The target is a bacterial multi-ubiquitin domain-containing protein, or possibly one domain of it. Its binding site spans a helix, neighbouring strands and a proline-containing loop.

Target sequence: MTIVVNGREKTVTGKELSFAQLVALAFDTPPTGENIVFTITYRRGQGEKPEGSLVEGETVKIKKGMIFNVTATDKS

The binder is a nanobody, numbered sequentially along its chain rather than by an antibody scheme.

Starting sequence: QVQLVESGGGLVQPRGSLRLSCAASGFTLYDYRVSWYRQAPGKEREMVSTIVLVVDETNYSDSVKGRFTISRDNAKNTVYLHMNSLKPEDTAVYYCNAWNSPLNPWGQGTQVTVSS

Predicted structure:
Amino acid sequence: MTIVVNGREKTVTGKELSFAQLVALAFDTPPTGENIVFTITYRRGQGEKPEGSLVEGETVKIKKGMIFNVTATDKS
Amino acid sequence: QVQLVESGGGLVQPRGSLRLSCAASGFTLYDYRVSWYRQAPGKEREMVSTIVLVVDETNYSDSVKGRFTISRDNAKNTVYLHMNSLKPEDTAVYYCNAWNSPLNPWGQGTQVTVSS
């Protein structure tokens, strides 16, 4: 199944992704620091509300062509 | 008690092969970006290879591309570095790192020595 994360295609197995899994795959160079906060939004998702956000501890059902944006913010 | 343990290092002749293991306890590697780094005496630590387990995406430094292969065994919660065509310049302590914020554990390292 192919999705898009931060403008790049990713091939995933399975039908769900967690917040943690999306953070792990989103960055070629992982942002580090004690105050880094990640924000995840998506569009082209399943069902009647295909757009939304994901918070830590959540999972989201994925479909072919679903688009994720993962942003790292230093709240220092 | 989050821990990474490297093993499989040793002394090997040039053009030889070794397989390094990085076993995790206290957490599941599947959610992580796992990287092998190496550090030779007097040099800075450098990235060797990376795998993002959820998508099976791998990357290699130019110095090892074509010679090293990173792989995983999810059932054993372990990542491997298969090193082939070893050269004296591959001599280093090899470290395993797993990253997914806020966790960034490192192993203690395993020595690889390539000598003719």
């Amino acid at each position: 199944m192919t999705i898009v994360v931060n403008g790049r295609e990713k091939t995933v197995t399975g039908k769900e992704l967690s917040f943690a899994q999306l953070v792990a795959l989103a960055f070629d160079t992982p942002p580090t620091g004690e105050n880094i906060v990640f924000t995840i939004t998506y569009r082209r998702g399943q069902g009647e509300k295909p757009e939304g956000s994901l918070v830590e501890g959540e999972t989201v059902k994925i479909k072919k062509g679903m688009i994720f944006n993962v942003t790292a913010t230093d709240k220092s | 008690q989050v821990q990474l343990v490297e093993s499989g290092g040793g002394l090997v002749q040039p053009r030889g092969s070794l397989r390094l293991s990085c076993a995790a306890s206290g957490f599941t590697l599947y959610d992580y970006r796992v990287s092998w780094y190496r550090q030779a005496p007097g040099k800075e630590r450098e990235m060797v290879s990376t795998i993002v387990l959820v998508v099976d995406e791998t990357n290699y430094s130019d110095s090892v591309k074509g010679r090293f292969t990173i792989s995983r065994d999810n059932a054993k919660n372990t990542v491997y570095l298969h090193m082939n065509s070893l050269k004296p310049e591959d001599t280093a302590v090899y470290y395993c790192n797993a990253w997914n914020s806020p966790l960034n554990p490192w192993g203690q390292g395993t020595q690889v020595t390539v000598s003719s």

Initially, its CDR1 and CDR2 loops meet the target's helix around Gln21 and Leu25, while CDR3 reaches toward the target's Pro30 and Phe38. All structures and binding outcomes here are predictions from modelling, not measurements.

## Lysine at 55

True or false: the V55K variant and the starting design are predicted to bind about equally? False; the variant does worse. The binder's Val55, in CDR2, rests against the target's Val12 and Leu25, whereas lysine yields no reliable pose. A charge probably suits this greasy patch poorly.

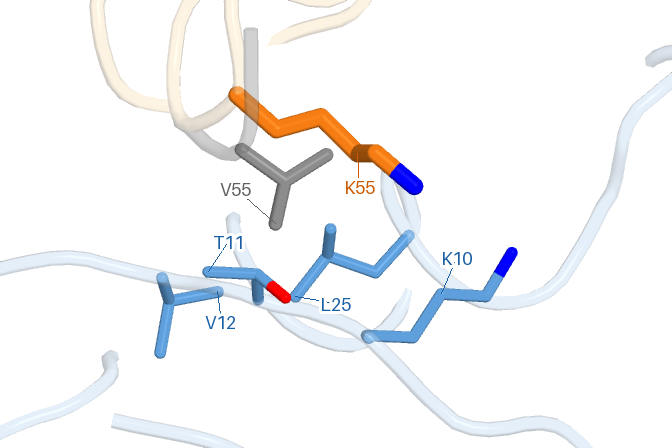
V55K near the target's Val12 and Leu25, with the old side chain gray, the new one orange and target residues blue. These views use one predicted model apiece and draw its polar contacts as dashes; a bond that most other predictions lack is treated as absent in the text.

## Isoleucine at 32

What is the expected effect of Y32I? Weaker binding. The binder's Tyr32, in CDR1, only grazes the target's Ala24, yet with isoleucine the complex cannot be modelled confidently. So slight a contact hardly explains the loss.

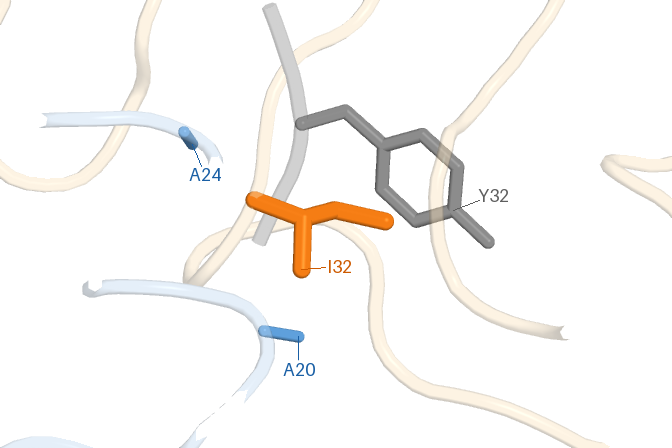
Y32I near the target's Ala20 and Ala24.

## Valine at 32

In which direction does Y32V push predicted binding? Downward. The light touch on the target's Ala24 again gives way to an uncertain pose. Perhaps the aromatic ring supports CDR1 in a way that small branched side chains cannot.

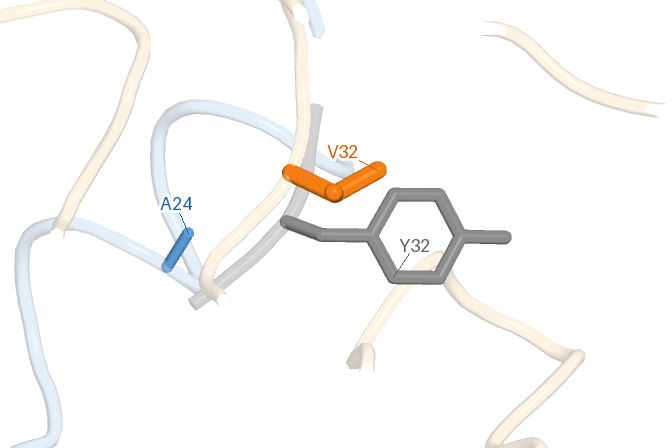
Y32V near the target's Ala24.

## Arginine at 101

How does S101R alter the modelled interaction? It leaves it essentially unaltered. The binder's Ser101, in CDR3, lies against the target's Phe38. Arginine keeps that contact, adding a hydrogen bond to the target's Ile36 backbone and a salt bridge with its Glu56. The cost of immobilising a long, well-hydrated side chain may offset these gains, and serine stays.

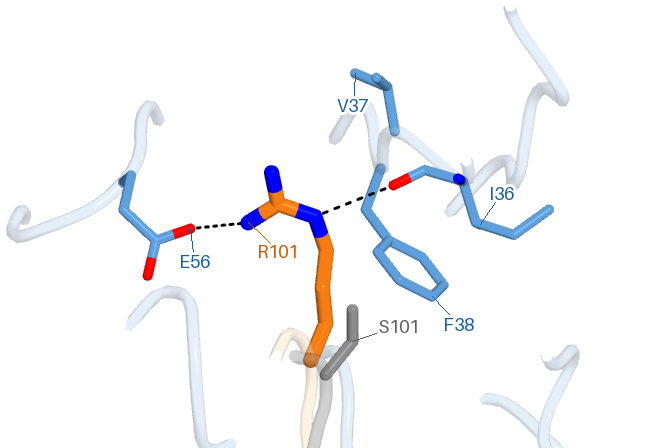
S101R with the target's Ile36, Phe38 and Glu56.

## Glutamine at 57

Is the E57Q variant predicted to bind about as well as the starting design? No, it binds worse. The binder's Glu57, in CDR2, forms a salt bridge with the target's Lys10. Glutamine has a similar shape but no charge, and no dependable pose emerges, suggesting that the charge matters.

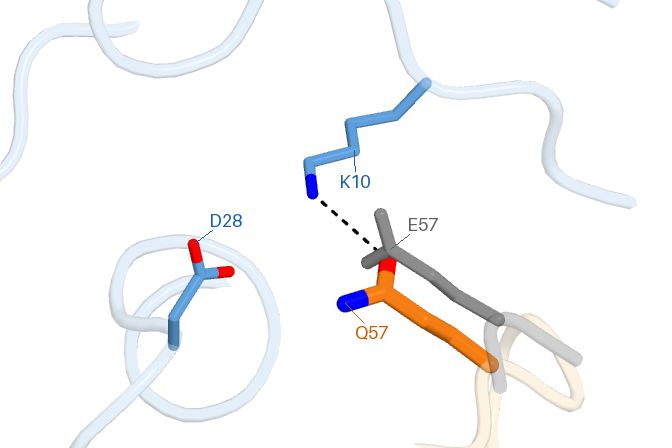
E57Q near the target's Lys10 and Asp28.

## Glutamate at 31

In short, what should D31E do to binding? It is expected to diminish it. The binder's Asp31, in CDR1, hydrogen-bonds to the target's Gln21; with glutamate, the binder's placement becomes uncertain. The charge is unchanged, so the extra length may be the difficulty.

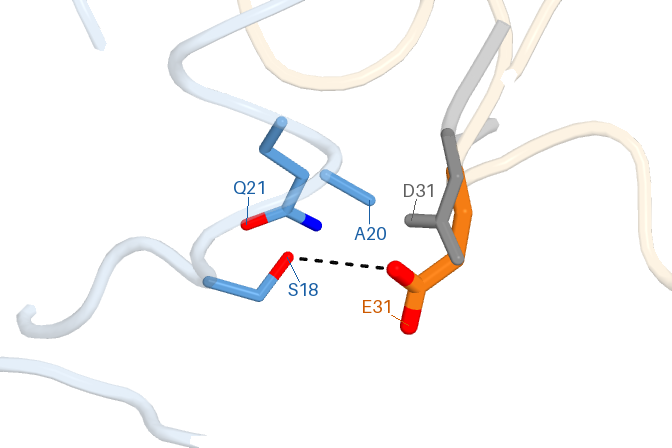
D31E near the target's Ser18, Ala20 and Gln21.

## Leucine at 100

Which way does N100L move predicted binding? Sharply upward. The binder's Asn100, in CDR3, sits against the target's Ala20 and hydrogen-bonds to its backbone. Leucine merely brushes the target's Thr32, and the pose shifts.

The binder's Trp99 leaves the target's Val23, Pro31 and Phe38 and gains Thr29. Meanwhile, the binder's Val52 reaches the target's Ala24, and its Ser101 bonds to the target's Gly33 backbone. The benefit plausibly comes from this reseating rather than from leucine's own contact. N100L is carried forward.

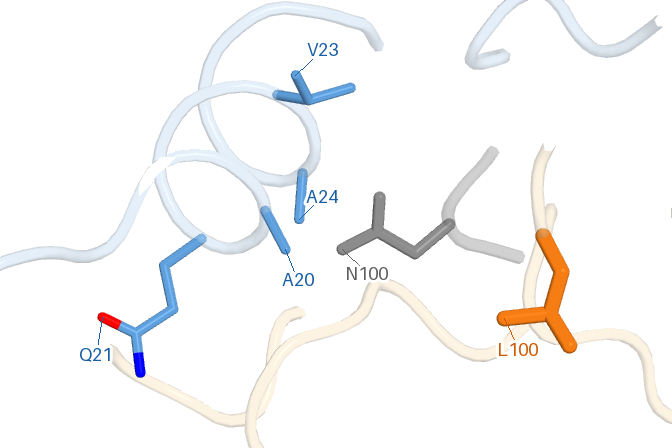
N100L near the target's Ala20, Gln21, Val23 and Ala24.

## Phenylalanine at 99

What does W99F do to the modelled interaction? It enhances it. At this CDR3 position, both rings lie against the target's Thr29 and Pro30, so the contacts do not explain the gain. The smaller ring may simply fit more comfortably. W99F joins N100L in the best design so far.

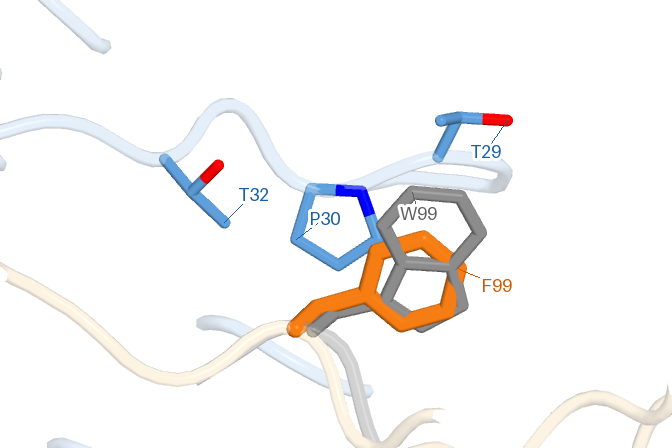
W99F with the target's Thr29, Pro30 and Thr32.

## Arginine at 102

True or false: P102R leaves predicted binding about equal to that of the best design so far? False; it is far worse. The binder's Pro102, in CDR3, makes a backbone-to-backbone hydrogen bond with the target's Gly33 and nestles against Glu34. Arginine only skims these residues and Ile36, while the binder's Phe99 loses the target's Thr29. Proline's rigidity probably holds the loop in position.

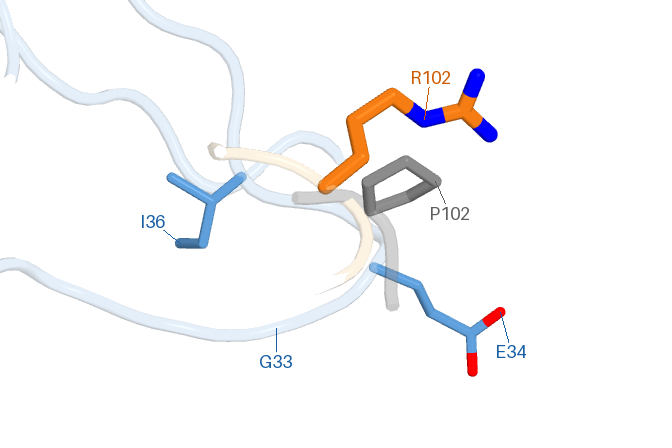
P102R near the target's Gly33, Glu34 and Ile36.

## Alanine at 104

What effect do we expect from N104A? Much weaker binding. The binder's Asn104, in CDR3, leans on the target's Thr32, while alanine makes no lasting contact. Some contacts form elsewhere, but the salt bridge between the binder's Arg33 and the target's Asp28 disappears, as does the binder's Phe99 contact with the target's Thr29. Asparagine may steady the wider interface.

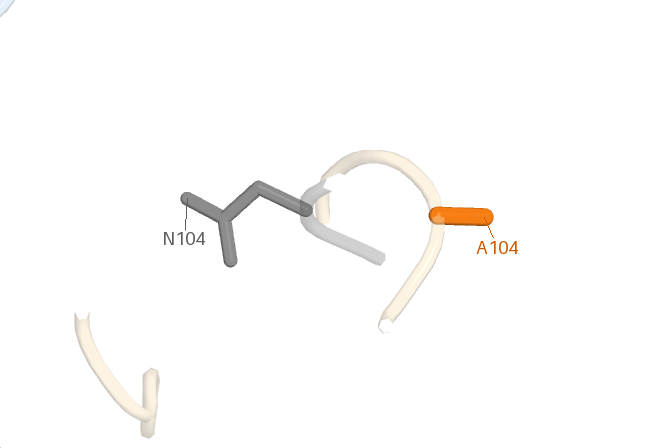
N104A, with the old binder laid onto the new pose and no target residue close enough to draw.

## Aspartate at 102

Where does P102D send predicted binding? Steeply downward. Proline's contacts with the target's Gly33 and Glu34 give way to an unreliable pose. Repulsion from Glu34 could contribute, but since both charges fare badly here, losing proline is the simpler explanation.

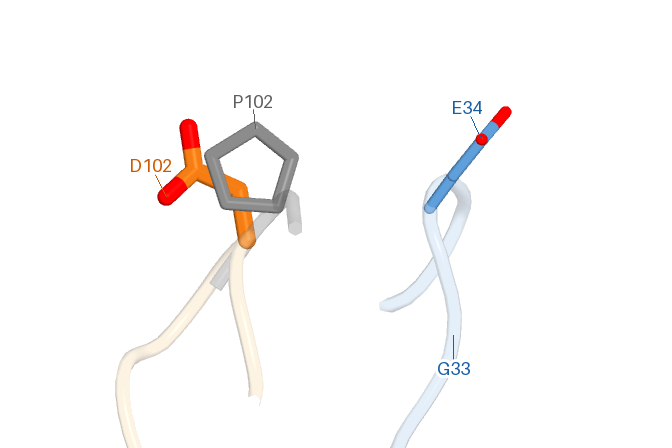
P102D near the target's Gly33 and Glu34.

## Lysine at 99

How does F99K change the computed interaction? It greatly diminishes it. Lysine keeps the target's Pro30 but exchanges Thr29 for Thr32. A flexible, charged chain is probably a poor substitute for a flat ring against proline.

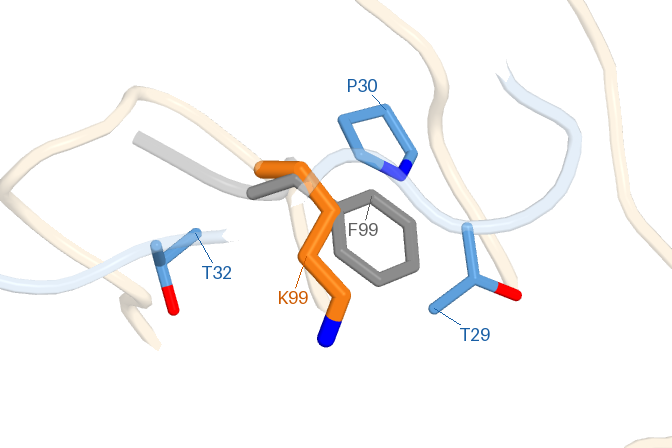
F99K with the target's Thr29, Pro30 and Thr32.

## Leucine at 99

Is the F99L variant predicted to match the best design so far? No, it binds far worse. Leucine retains the target's Pro30 but loses Thr29, and the pose shifts. The binder also loses its salt bridge to Asp28, its contact with Val12 and its backbone bond to Gly33. Hydrophobicity alone seems insufficient; aromatic shape appears to matter.

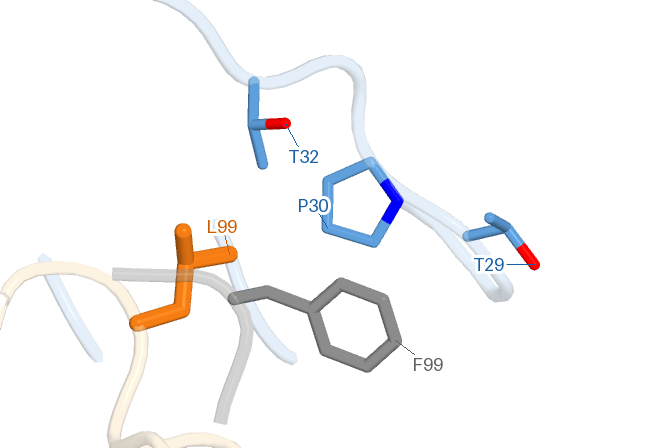
F99L near the target's Thr29, Pro30 and Thr32.

## Glutamate at 32

What is the expected consequence of Y32E? A large loss of binding. In the current pose, the binder's Tyr32 rests on the target's Ala20, and glutamate gives no trustworthy complex. Like isoleucine and valine, it lacks the ring, and a charge beside alanine may add a further penalty.

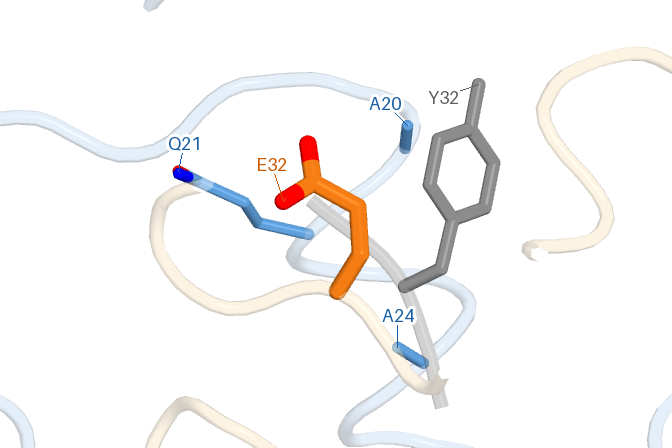
Y32E near the target's Ala20, Gln21 and Ala24.

## Leucine at 52

In which direction does V52L push predicted binding? Far downward. The binder's Val52, in CDR2, touches the target's Ala24, and leucine reaches Leu25 as well. However, the binder's Arg33 gains a hydrogen bond to the target's Asp28 backbone while losing contact with Pro30. Extra bulk may disturb the neighbouring fit.

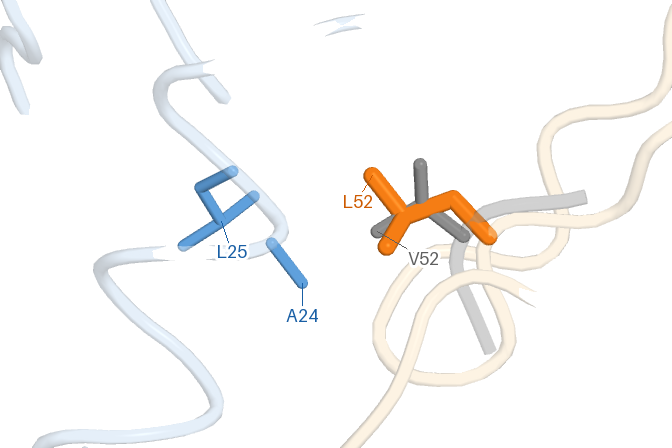
V52L with the target's Ala24 and Leu25.

## Alanine at 101

How is the modelled interaction affected by S101A? It is strongly diminished. The binder's Ser101 now has only glancing contacts with the target's Pro31, Thr32, Gly33 and Phe38, yet alanine leaves the pose unresolved. These contacts explain little. Since arginine was tolerated in the earlier pose, hydrogen-bonding ability may be useful here.

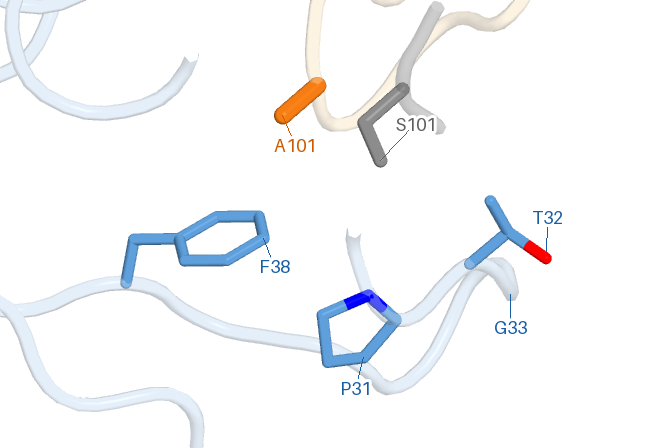
S101A near the target's Pro31, Thr32, Gly33 and Phe38.

## Glutamine at 57 in the shifted pose

True or false: E57Q, made in the best design so far, leaves predicted binding about the same? False; it is worse. This time there is a pose to inspect, and the salt bridge with the target's Lys10 dwindles to a faint contact. That strengthens the case for a negative charge here.

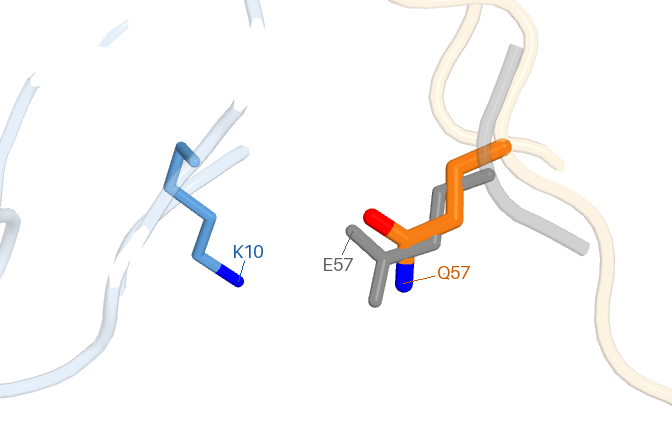
E57Q with the target's Lys10.

## Isoleucine at 55

Briefly, what should V55I do? It is expected to enhance binding. Like valine, isoleucine sits against the target's Val12 and Leu25. Its extra carbon probably fills this hydrophobic patch more fully, without the charge that lysine brought. V55I is kept.

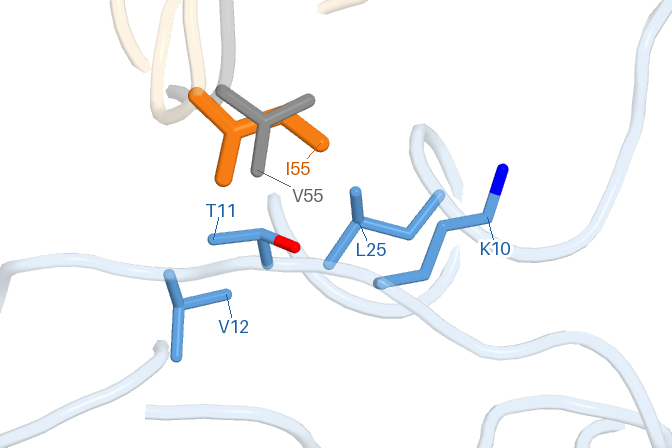
V55I with the target's Val12 and Leu25.

## Phenylalanine at 30

Which way does Y30F move predicted binding? Nowhere; it stays about level. Either ring at this CDR1 position only just reaches the target's Gln21, so the hydroxyl appears to contribute little. Tyrosine stays.

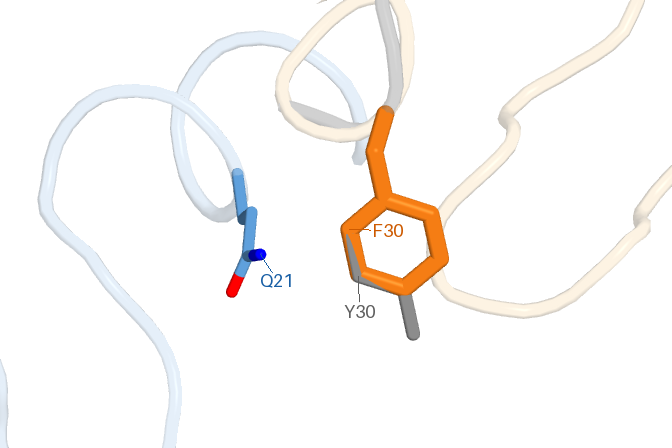
Y30F near the target's Gln21.

## What the target asks of a binder

The best design overall is V55I/W99F/N100L, with a confidently modelled interface and far better predicted binding than the start.

Final sequence: QVQLVESGGGLVQPRGSLRLSCAASGFTLYDYRVSWYRQAPGKEREMVSTIVLVIDETNYSDSVKGRFTISRDNAKNTVYLHMNSLKPEDTAVYYCNAFLSPLNPWGQGTQVTVSS

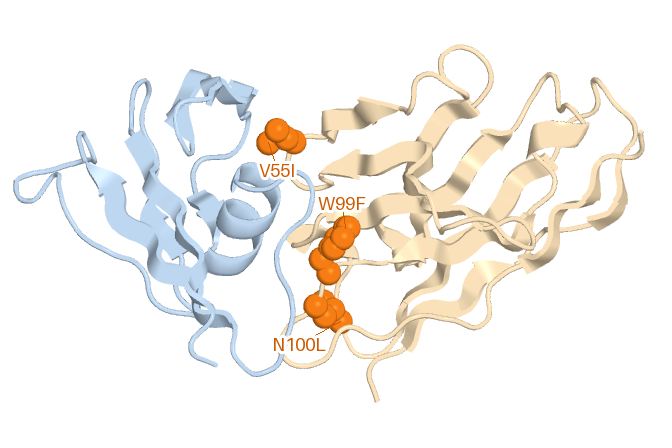
The whole final complex, with the target pale blue, the binder pale orange and side chains that differ from the start as orange spheres.

Along the target's helix and strands, the predictions favor closely sized hydrophobic side chains on the binder: isoleucine at 55 against Val12 and Leu25, valine at 52 against Ala24 and Leu25, and tyrosine at 32 against Ala20. Around these, they favor the binder's Asp31 facing the target's Gln21, and its Glu57 paired with the target's Lys10. The binder's Arg33, never varied, bonds to the backbone of the target's Ala24 and Phe27 and forms a salt bridge with Asp28.

Along the target's loop, they favor phenylalanine at binder position 99 against Thr29 and Pro30, proline at 102 beside Glu34, and asparagine at 104 against Thr32. They also prefer leucine at 100, apparently for the pose it allows, and serine over alanine at 101.

They disfavor lysine at 55, the longer side chains tried at 31 and 52, and removing the charge at 57, the rings at 32 and 99 or the proline at 102. On this target, extra contacts alone do not ensure better predicted binding.